Target, a bacterial DUF6948 domain-containing protein: MTTQQQENQQGRPVLVTTAHRGVFFGYANATDGETITLTRARLCVYWSPKLRGFMGLAAHGPDADCRIGPAADITLRAITSVVEVAAEAVARFEAAPWR

Starting antibody Fv: VH: EVQLVESGGGLVQPGGSLRLSCAASGFTFSSYTMNWVRQAPGKGLEWVGEIYESGNGSTTHYAESVKGRFTISRDDSKNSLYLQMNSLKTEDTAVYYCARDDYEDDGFDYTYSPDAPWGQGTTVTVSS VL: DIVMTQTPLSLSVTPGQPASISCKSSQSLTLGDSDVSLNWVLQKPGQSPQRLIYEASNRASGVPDRFSGSGSGTDFTLKISRVEAEDVGVYYCMQDLSYTTFGQGTKLEIK

Co-folded model of the target and the binder:
């Protein structure tokens, strides 16, 4: 499968924020609801302040100073934003070790 | 008002140890990366190291010249930054400043605060 | 580490005349499309350093508008349109994209 076909099968890569200050990277097929279901979702436990917030995390992806949790499928409630993740950042999230 | 006050400097022999403190007030200390910067007599500014805010894991980084000898720590409950200096060399003689980063980051909200203060400095002299 | 190179290392300027200081970085200081991790710091005689310019071109609070910064990528400039006696001191460029490094400093003196 091509990279485009894999993205369509997996859903769209997004970073999702919640009212309880959670930040999750994962894949979604629908992003326009009050809840969101993510596959292979990873909690972003903390990230380098040099990224300048979760928007920078979505734009650039994690570095060695970031802690990205293990993958799980999750339905998130009380979401506050859905952020598109840049292609370069997706590669870095996929490569990030579980910590 | 925002203040940073360094203390703990003094005269120490080569091979000795010294602990510097930086007392912070007037801002939410726990939400900022903090830095140590030094200036040897007649020389320019040299970064010593940093410690991230606790919401970002309090990760530390050091200049190569001090790595393994210096340790940065923070106590957010006391609004205090520390520099433990071990195995001191004459080359460590300098005025030491603490400095706050430009960004308030409480783990979620991210606010640019560009009027980052520098402390007044504390002098460390390493000589026989 | 990112190396910061300032030119000139010293300036002697007649009051009222302009001054210009160049800073070059060994790597681009741009993060994404808009964020530039370049700052200018002034250390007046006998004082602690103080920030003048953040993100290459924004003046810090209380900094007179005769100071201006410009540049992107690896090449940056601080300009003082009309130098005054209170502007004497050492000017440093500083990056905080990867750790923190300073230029060598530029000493500004009045003729």
């Amino acid at each position: 499968m091509t990279t485009q076909q894999q993205e369509n099968q997996q859903g769209r890569p997004v970073l999702v924020t919640t009212a309880h200050r959670g930040v999750f990277f994962g894949y979604a097929n629908a992003t326009d609801g009050e809840t969101i279901t993510l596959t292979r979702a990873r909690l972003c436990v903390y990230w380098s302040p040099k990224l300048r917030g979760f928007m920078g995390l979505a734009a650039h992806g994690p570095d060695a100073d970031c802690r990205i949790g293990p993958a799980a499928d999750i339905t998130l409630r009380a979401i506050t934003s859905v952020v598109e993740v840049a292609a370069e950042a997706v590669a870095r999230f996929e490569a990030a070790p579980w910590r | 008002e925002v203040q940073l006050v360094e203390s703990g400097g003094g005269l120490v022999q080569p091979g000795g140890s010294l602990r510097l403190s930086c007392a912070a007030s007037g801002f939410t200390f726990s939400s900022y990366t903090m830095n140590w910067v030094r200036q040897a007599p007649g020389k320019g500014l040299e970064w010593v190291g940093e410690i991230y805010e606790s919401g970002n894991g309090s990760t530390t980084h050091y200049a190569e010249s001090v790595k393994g000898r210096f340790t940065i720590s923070r106590d957010d409950s006391k609004n205090s930054l520390y520099l433990q200096m071990n195995s001191l060399k004459t080359e460590d003689t300098a005025v030491y400043y603490c400095a706050r980063d430009d960004y308030e980051d409480d783990g979620f909200d991210y606010t640019y605060s560009p009027d980052a203060p520098w402390g007044q400095g504390t002098t460390v002299t390493v000589s026989s | 580490d990112i190396v910061m190179t300032q030119t000139p290392l010293s300036l002697s300027v007649t009051p009222g005349q302009p001054a210009s200081i160049s800073c070059k970085s060994s790597q681009s200081l741009t993060l994404g499309d808009s964020d530039v991790s370049l700052n200018w710091v002034l250390q007046k005689p006998g004082q602690s350093p103080q920030r003048l310019i953040y993100e290459a071109s924004n003046r810090a609070s209380g900094v007179p508008d005769r100071f201006s910064g410009s540049g992107s990528g690896t090449d940056f400039t601080l300009k003082i349109s009309r130098v005054e006696a209170e502007d004497v001191g050492v000017y440093y460029c500083m990056q905080d994209l990867s750790y923190t490094t300073f230029g060598q400093g530029t000493k500004l003196e009045i003729k």

The site centres on the target's Trp47 to Phe54 stretch, which carries positively charged Lys50 and Arg52. Around it lie Thr17, Arg21 and Val23 on strands, His60 on a helix and Asp65 in a loop. Binder residues carry H: (heavy) or L: (light), target residues have no prefix, and numbering is sequential along each chain. Every structure and binding effect here is computed, not measured.

Round 1. Scoring of L:p.Leu97Gln places its predicted binding about level with the starting design. Leucine and glutamine alike only graze Lys50 from CDR-L3, so the added polarity probably has little to act on. The edit is not kept.

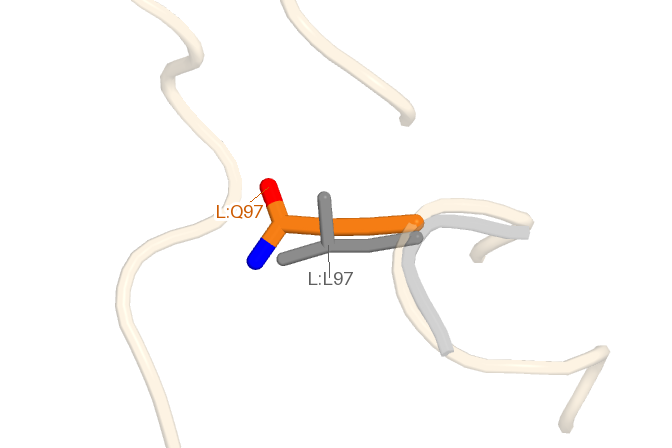
L:p.Leu97Gln, with no target residue near enough to draw; close-ups show old side chains in gray, new ones in orange and target residues in blue. Only one of the repeated predictions is pictured each time, with dashes for its possible hydrogen bonds; a bond that most other predictions lack is treated as absent in the text.

Round 2. A quick pass on H:p.Asp106Ala predicts weaker binding. In CDR-H3, the aspartate forms a salt bridge with Arg21, which alanine cannot do. That loss is a likely cause, although the variant cannot be placed reliably on the target. Aspartate stays.

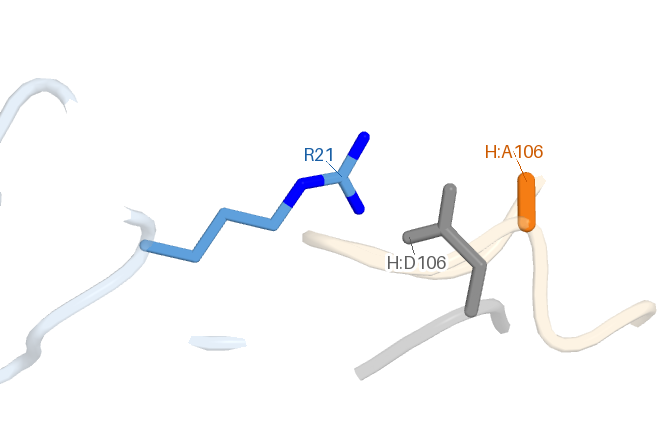
H:p.Asp106Ala beside target Arg21.

Round 3. Variant L:p.Ser37Tyr has far higher predicted affinity than the best design so far. The CDR-L1 serine hydrogen-bonds to Arg52. Tyrosine instead lies against Arg52 and reaches the Lys50 backbone with a hydrogen bond. Elsewhere, H:Asn56 now meets Trp47, H:Asp109 meets Phe54, and H:Phe108 gains a backbone-to-backbone hydrogen bond with Phe54. An aromatic ring suits arginine's flat, charged end, and may help seat the whole Fv more closely. The edit is carried forward.

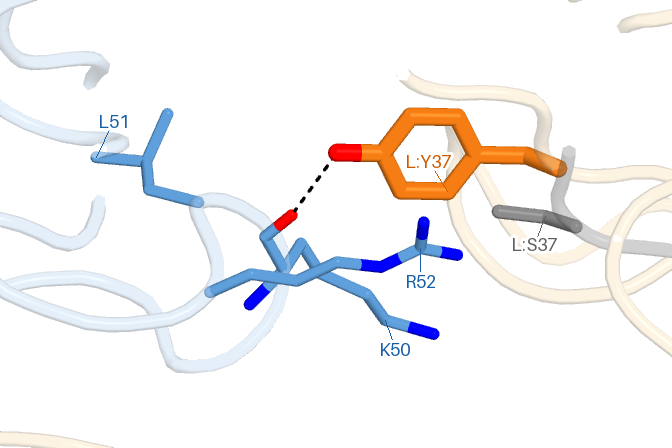
L:p.Ser37Tyr with target Lys50, Leu51 and Arg52.

Round 4. For H:p.Gly107Phe + L:p.Tyr37Glu, the computed effect on binding is strongly unfavorable. No trustworthy pose emerges. Glutamate removes the ring that rests on Arg52, while phenylalanine adds bulk where the CDR-H3 glycine skims Trp47. Either could be responsible, and both are dropped.

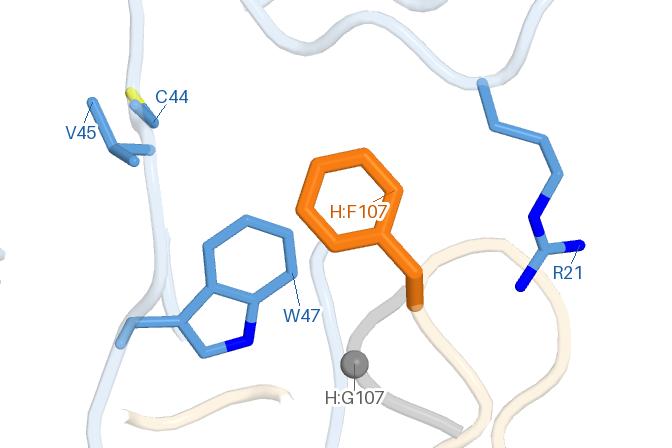
H:p.Gly107Phe laid onto the earlier design's pose, with target Arg21, Cys44, Val45 and Trp47.

Round 5. With H:p.Phe108Met + H:p.Asp109Leu in place, the binder is expected to bind far worse. H:Phe108 nestles among Thr17, Arg21, Val23 and Phe54. Methionine retains only Thr17 and Arg21, and the backbone bond to Phe54 disappears. Leucine also loses the aspartate's contact with Phe54, and H:Tyr103 its hydrogen bond to Arg52. CDR-H3 appears to release part of this hydrophobic patch, though the edits' shares cannot be separated. Neither is kept.

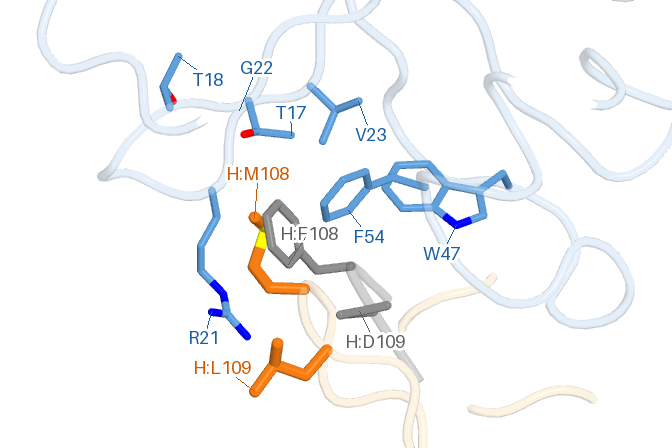
H:p.Phe108Met + H:p.Asp109Leu among target Thr17, Arg21, Val23 and Phe54.

Round 6. Scoring of H:p.Tyr110Ser + L:p.Tyr99Asp places its predicted binding above the best design so far. The CDR-H3 serine touches Arg52, as tyrosine does. In CDR-L3, aspartate gives up a marginal contact with Lys50, and elsewhere H:Tyr103 loses its hydrogen bond to Arg52. These contacts do not explain the gain. Both edits go forward.

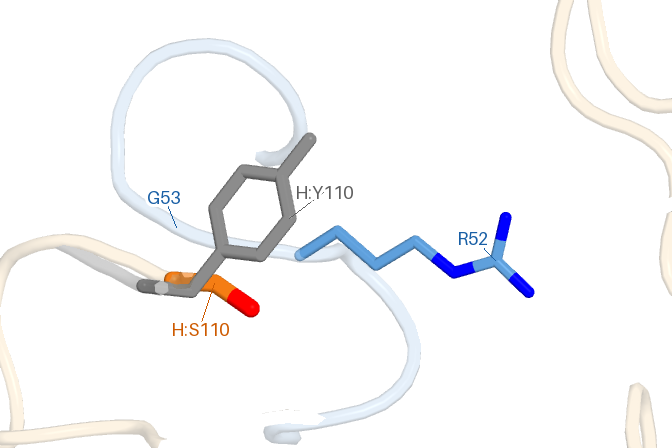
H:p.Tyr110Ser near target Arg52 and Gly53.

Round 7. A quick pass on H:p.Phe108Val predicts a large loss of binding. Its placement is uncertain, but a short, branched valine probably cannot span Thr17, Arg21, Val23 and Phe54 as the ring does. Hydrophobicity alone seems insufficient, and phenylalanine stays.

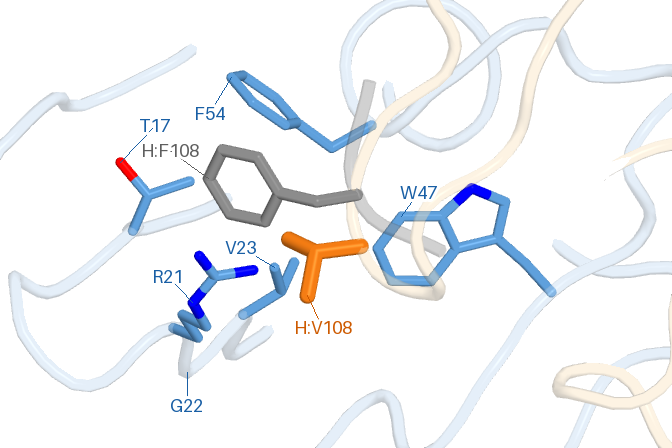
H:p.Phe108Val with target Thr17, Arg21, Val23 and Phe54.

Round 8. Variant H:p.Gly107Met + H:p.Phe108Val has far lower modelled affinity. The ring is again missing, and there is no dependable structure to inspect. Valine alone already gives a large drop, so this says little about methionine near Trp47, except that it offers no rescue. The pair is discarded.

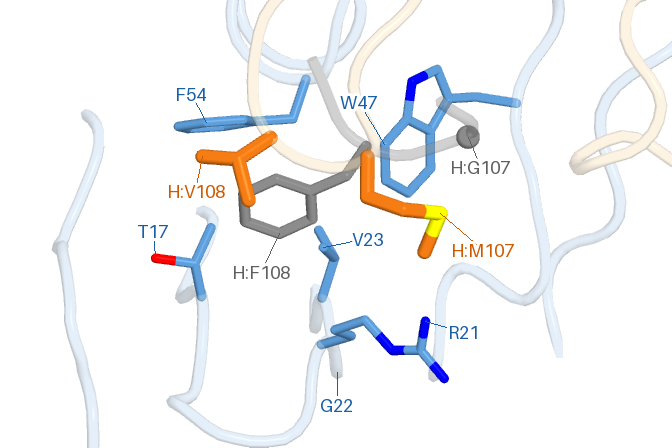
H:p.Gly107Met + H:p.Phe108Val with target Arg21, Val23, Trp47 and Phe54.

Round 9. For L:p.Leu31Lys + L:p.Asp35Asn + L:p.Ser98Arg, the computed effect on binding is roughly neutral. In CDR-L1, lysine preserves leucine's packing against His60, though it nears the like-charged Arg92, and asparagine preserves aspartate's hydrogen bond to His60. The CDR-L3 arginine finds no stable partner where serine brushes Lys50. Retaining the His60 contacts may be why little changes. The edits are not adopted.

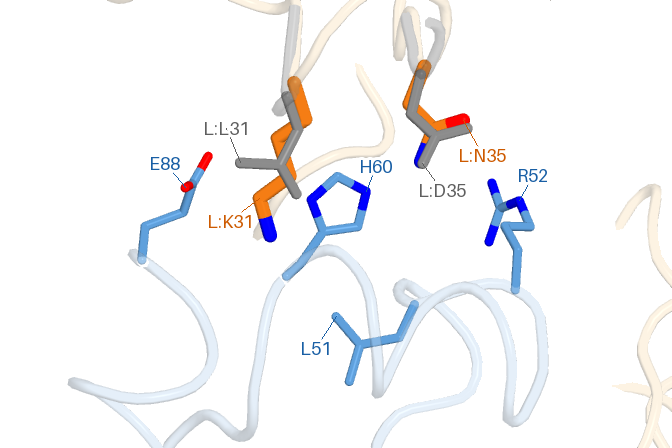
L:p.Leu31Lys + L:p.Asp35Asn with target Leu51, Arg52, His60 and Glu88.

Round 10. With H:p.Glu53Asn + H:p.Asn56His + H:p.Ser110Tyr in place, the binder is predicted to bind better. In CDR-H2, H:Asn53 gives up glutamate's contact with Pro49, while H:His56 stays against that proline and adds a hydrogen bond to the Trp47 backbone. The restored H:Tyr110 rests on Arg52, as serine does. Histidine's compact, polar ring is a plausible contributor, but this round does not isolate it. All three edits go forward.

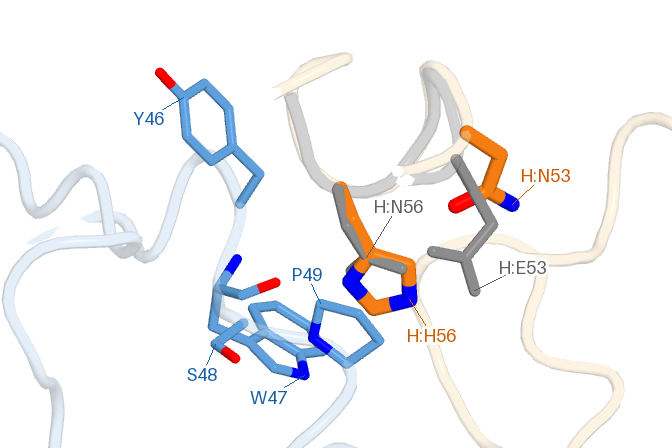
H:p.Glu53Asn + H:p.Asn56His along target Tyr46, Trp47, Ser48 and Pro49.

Round 11. Scoring of H:p.Tyr103Glu puts its predicted binding below the best design so far. This CDR-H3 tyrosine leans on Arg52. Glutamate keeps that contact and adds a salt bridge, and L:Asp35 gains one to the same arginine. The contacts alone do not account for the drop. With L:Glu55 already there, another acid may crowd negative charges or cost too much to strip of water. Tyrosine stays.

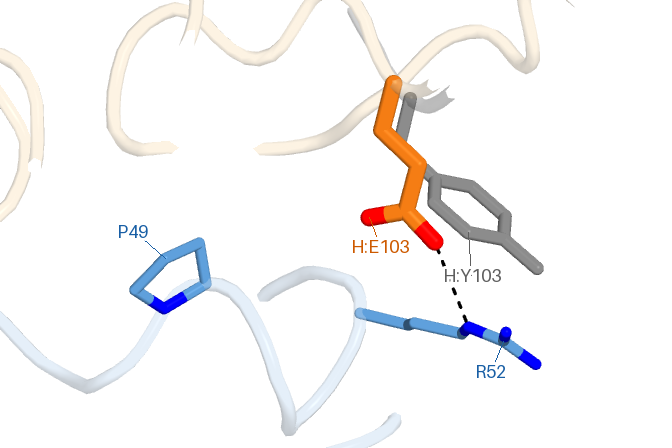
H:p.Tyr103Glu with target Pro49 and Arg52.

Round 12. A quick pass on H:p.His56Gly predicts that it hurts binding. Glycine loses the hydrogen bond to Trp47 and only skims Pro49. CDR-H3 contacts change too: the backbone bond with Phe54 passes from H:Phe108 to H:Gly107, H:Asp109 leaves Phe54, and H:Tyr103 leaves Arg52. This suggests that histidine steadies the interface beyond its own loop, and it is retained.

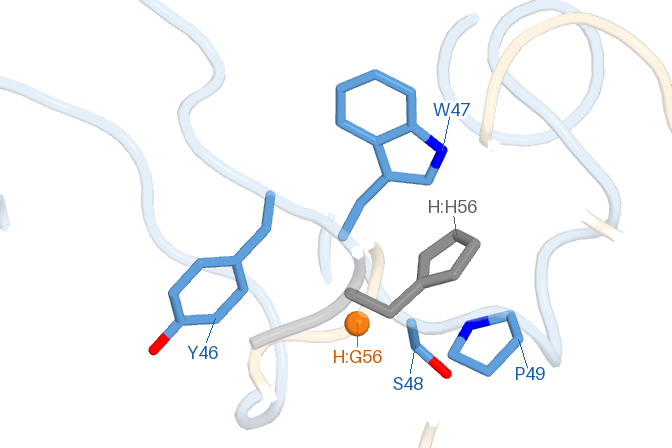
H:p.His56Gly beside target Tyr46, Trp47, Ser48 and Pro49.

Round 13. Variant H:p.His56Tyr + L:p.Leu31Pro has far lower predicted affinity. Tyrosine spreads over Trp47, Ser48 and Pro49 but lacks histidine's hydrogen bond. Proline loses most of leucine's contact with His60 and may distort CDR-L1, while L:Glu55 no longer presses against Arg52. The loss cannot be assigned to one edit, and both are dropped.

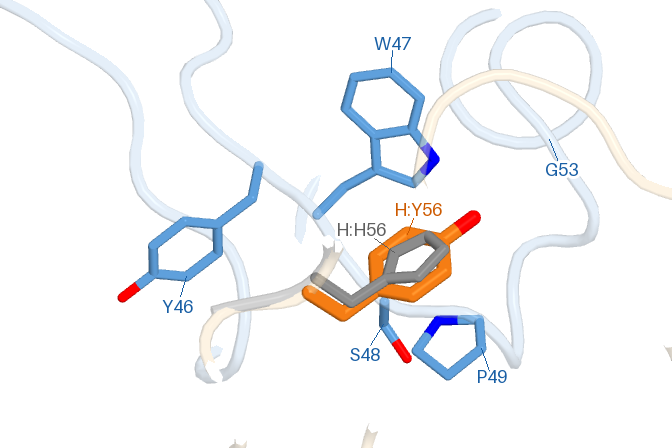
H:p.His56Tyr with target Tyr46, Trp47, Ser48, Pro49 and Gly53.

Round 14. For H:p.Asp106Gly, the computed effect on binding is strongly unfavorable. A backbone hydrogen bond replaces the salt bridge to Arg21. H:His56 and H:Tyr110 gain packing, while H:Asp109 and L:Glu55 lose theirs. Together with the alanine result, this points to the charge pair as important, and glycine may additionally loosen the loop. Aspartate stays.

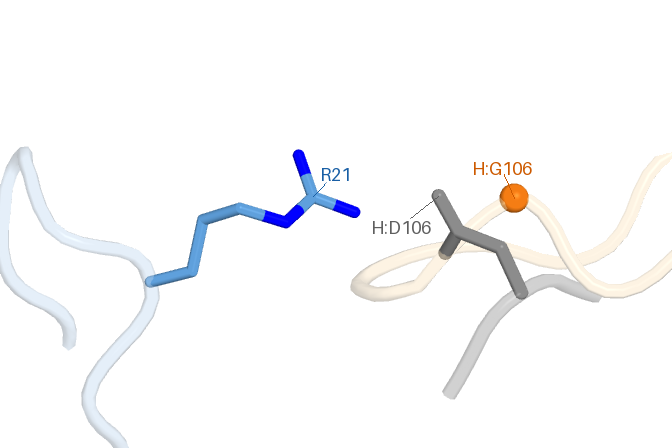
H:p.Asp106Gly beside target Arg21.

Round 15. With L:p.Glu55Gln in place, the binder is expected to bind about the same. The CDR-L2 glutamate lies against Arg52 and forms a salt bridge with it, whereas glutamine hardly reaches it. This bridge seems to add little, perhaps because tyrosines already hold the arginine. The edit is not kept.

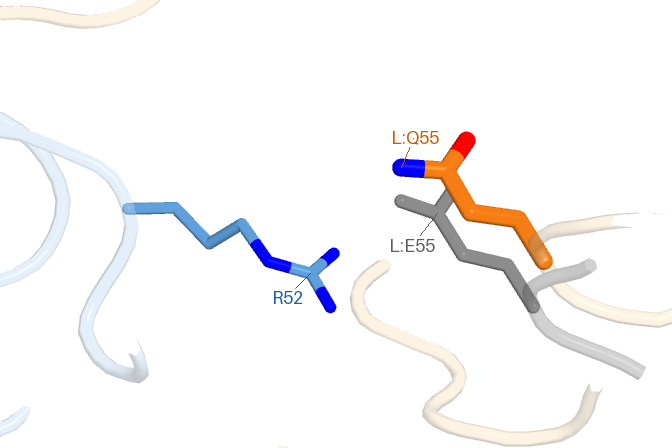
L:p.Glu55Gln beside target Arg52.

Round 16. Scoring of H:p.Gly107Leu + H:p.Ser113Val + L:p.Val36Pro places its predicted binding below the best design so far. Leucine settles against Tyr46 and Trp47, where glycine only brushes Trp47, but the H:Phe108 backbone bond and H:Asp109 contact with Phe54 disappear. H:Val113, like serine, has no lasting target contact. L:Pro36, like valine, grazes Arg52, while neighbouring L:Asp35 trades its His60 hydrogen bond for a backbone one to Arg52. Disturbance of either loop could outweigh the added packing. None is kept.

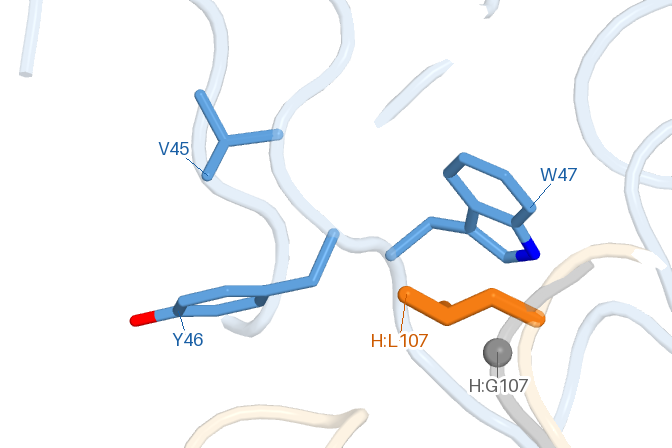
H:p.Gly107Leu with target Val45, Tyr46 and Trp47.

The best design overall comes from round 10: VH: EVQLVESGGGLVQPGGSLRLSCAASGFTFSSYTMNWVRQAPGKGLEWVGEIYNSGHGSTTHYAESVKGRFTISRDDSKNSLYLQMNSLKTEDTAVYYCARDDYEDDGFDYTYSPDAPWGQGTTVTVSS VL: DIVMTQTPLSLSVTPGQPASISCKSSQSLTLGDSDVYLNWVLQKPGQSPQRLIYEASNRASGVPDRFSGSGSGTDFTLKISRVEAEDVGVYYCMQDLSDTTFGQGTKLEIK

It differs from the start by H:p.Glu53Asn + H:p.Asn56His + L:p.Ser37Tyr + L:p.Tyr99Asp. Its predicted binding is far better, and its interface is modelled with confidence.

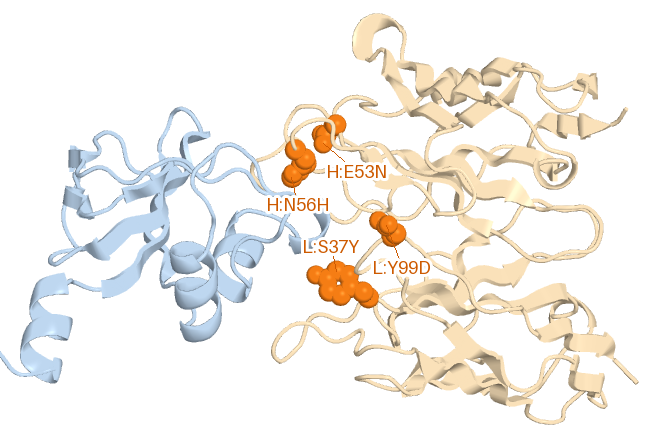
The final complex, with the target pale blue, the binder pale orange and side chains that differ from the start as orange spheres.

Against this target, the predictions favor aromatic packing supported by hydrogen bonds to the target's backbone. H:Phe108 covers Thr17, Arg21, Val23 and Phe54, and H:His56 bonds to Trp47 while resting on Pro49. L:Tyr37 and H:Tyr103 flank Arg52, with L:Tyr37 also bonding to Lys50. An acid is favored at H:Asp106, opposite Arg21, whereas the charge of L:Glu55 appears dispensable. The contacts of H:Glu50 with Lys50, and of H:Tyr52 and H:His61 with Asp65, persist but are untested.

The predictions argue against shrinking H:Phe108, stripping the side chain from H:Asp106 or H:His56, and replacing H:Tyr103 with an acid simply because arginine is nearby. Bulk at H:Gly107 and proline in CDR-L1 also look best avoided, though both are seen only alongside other edits.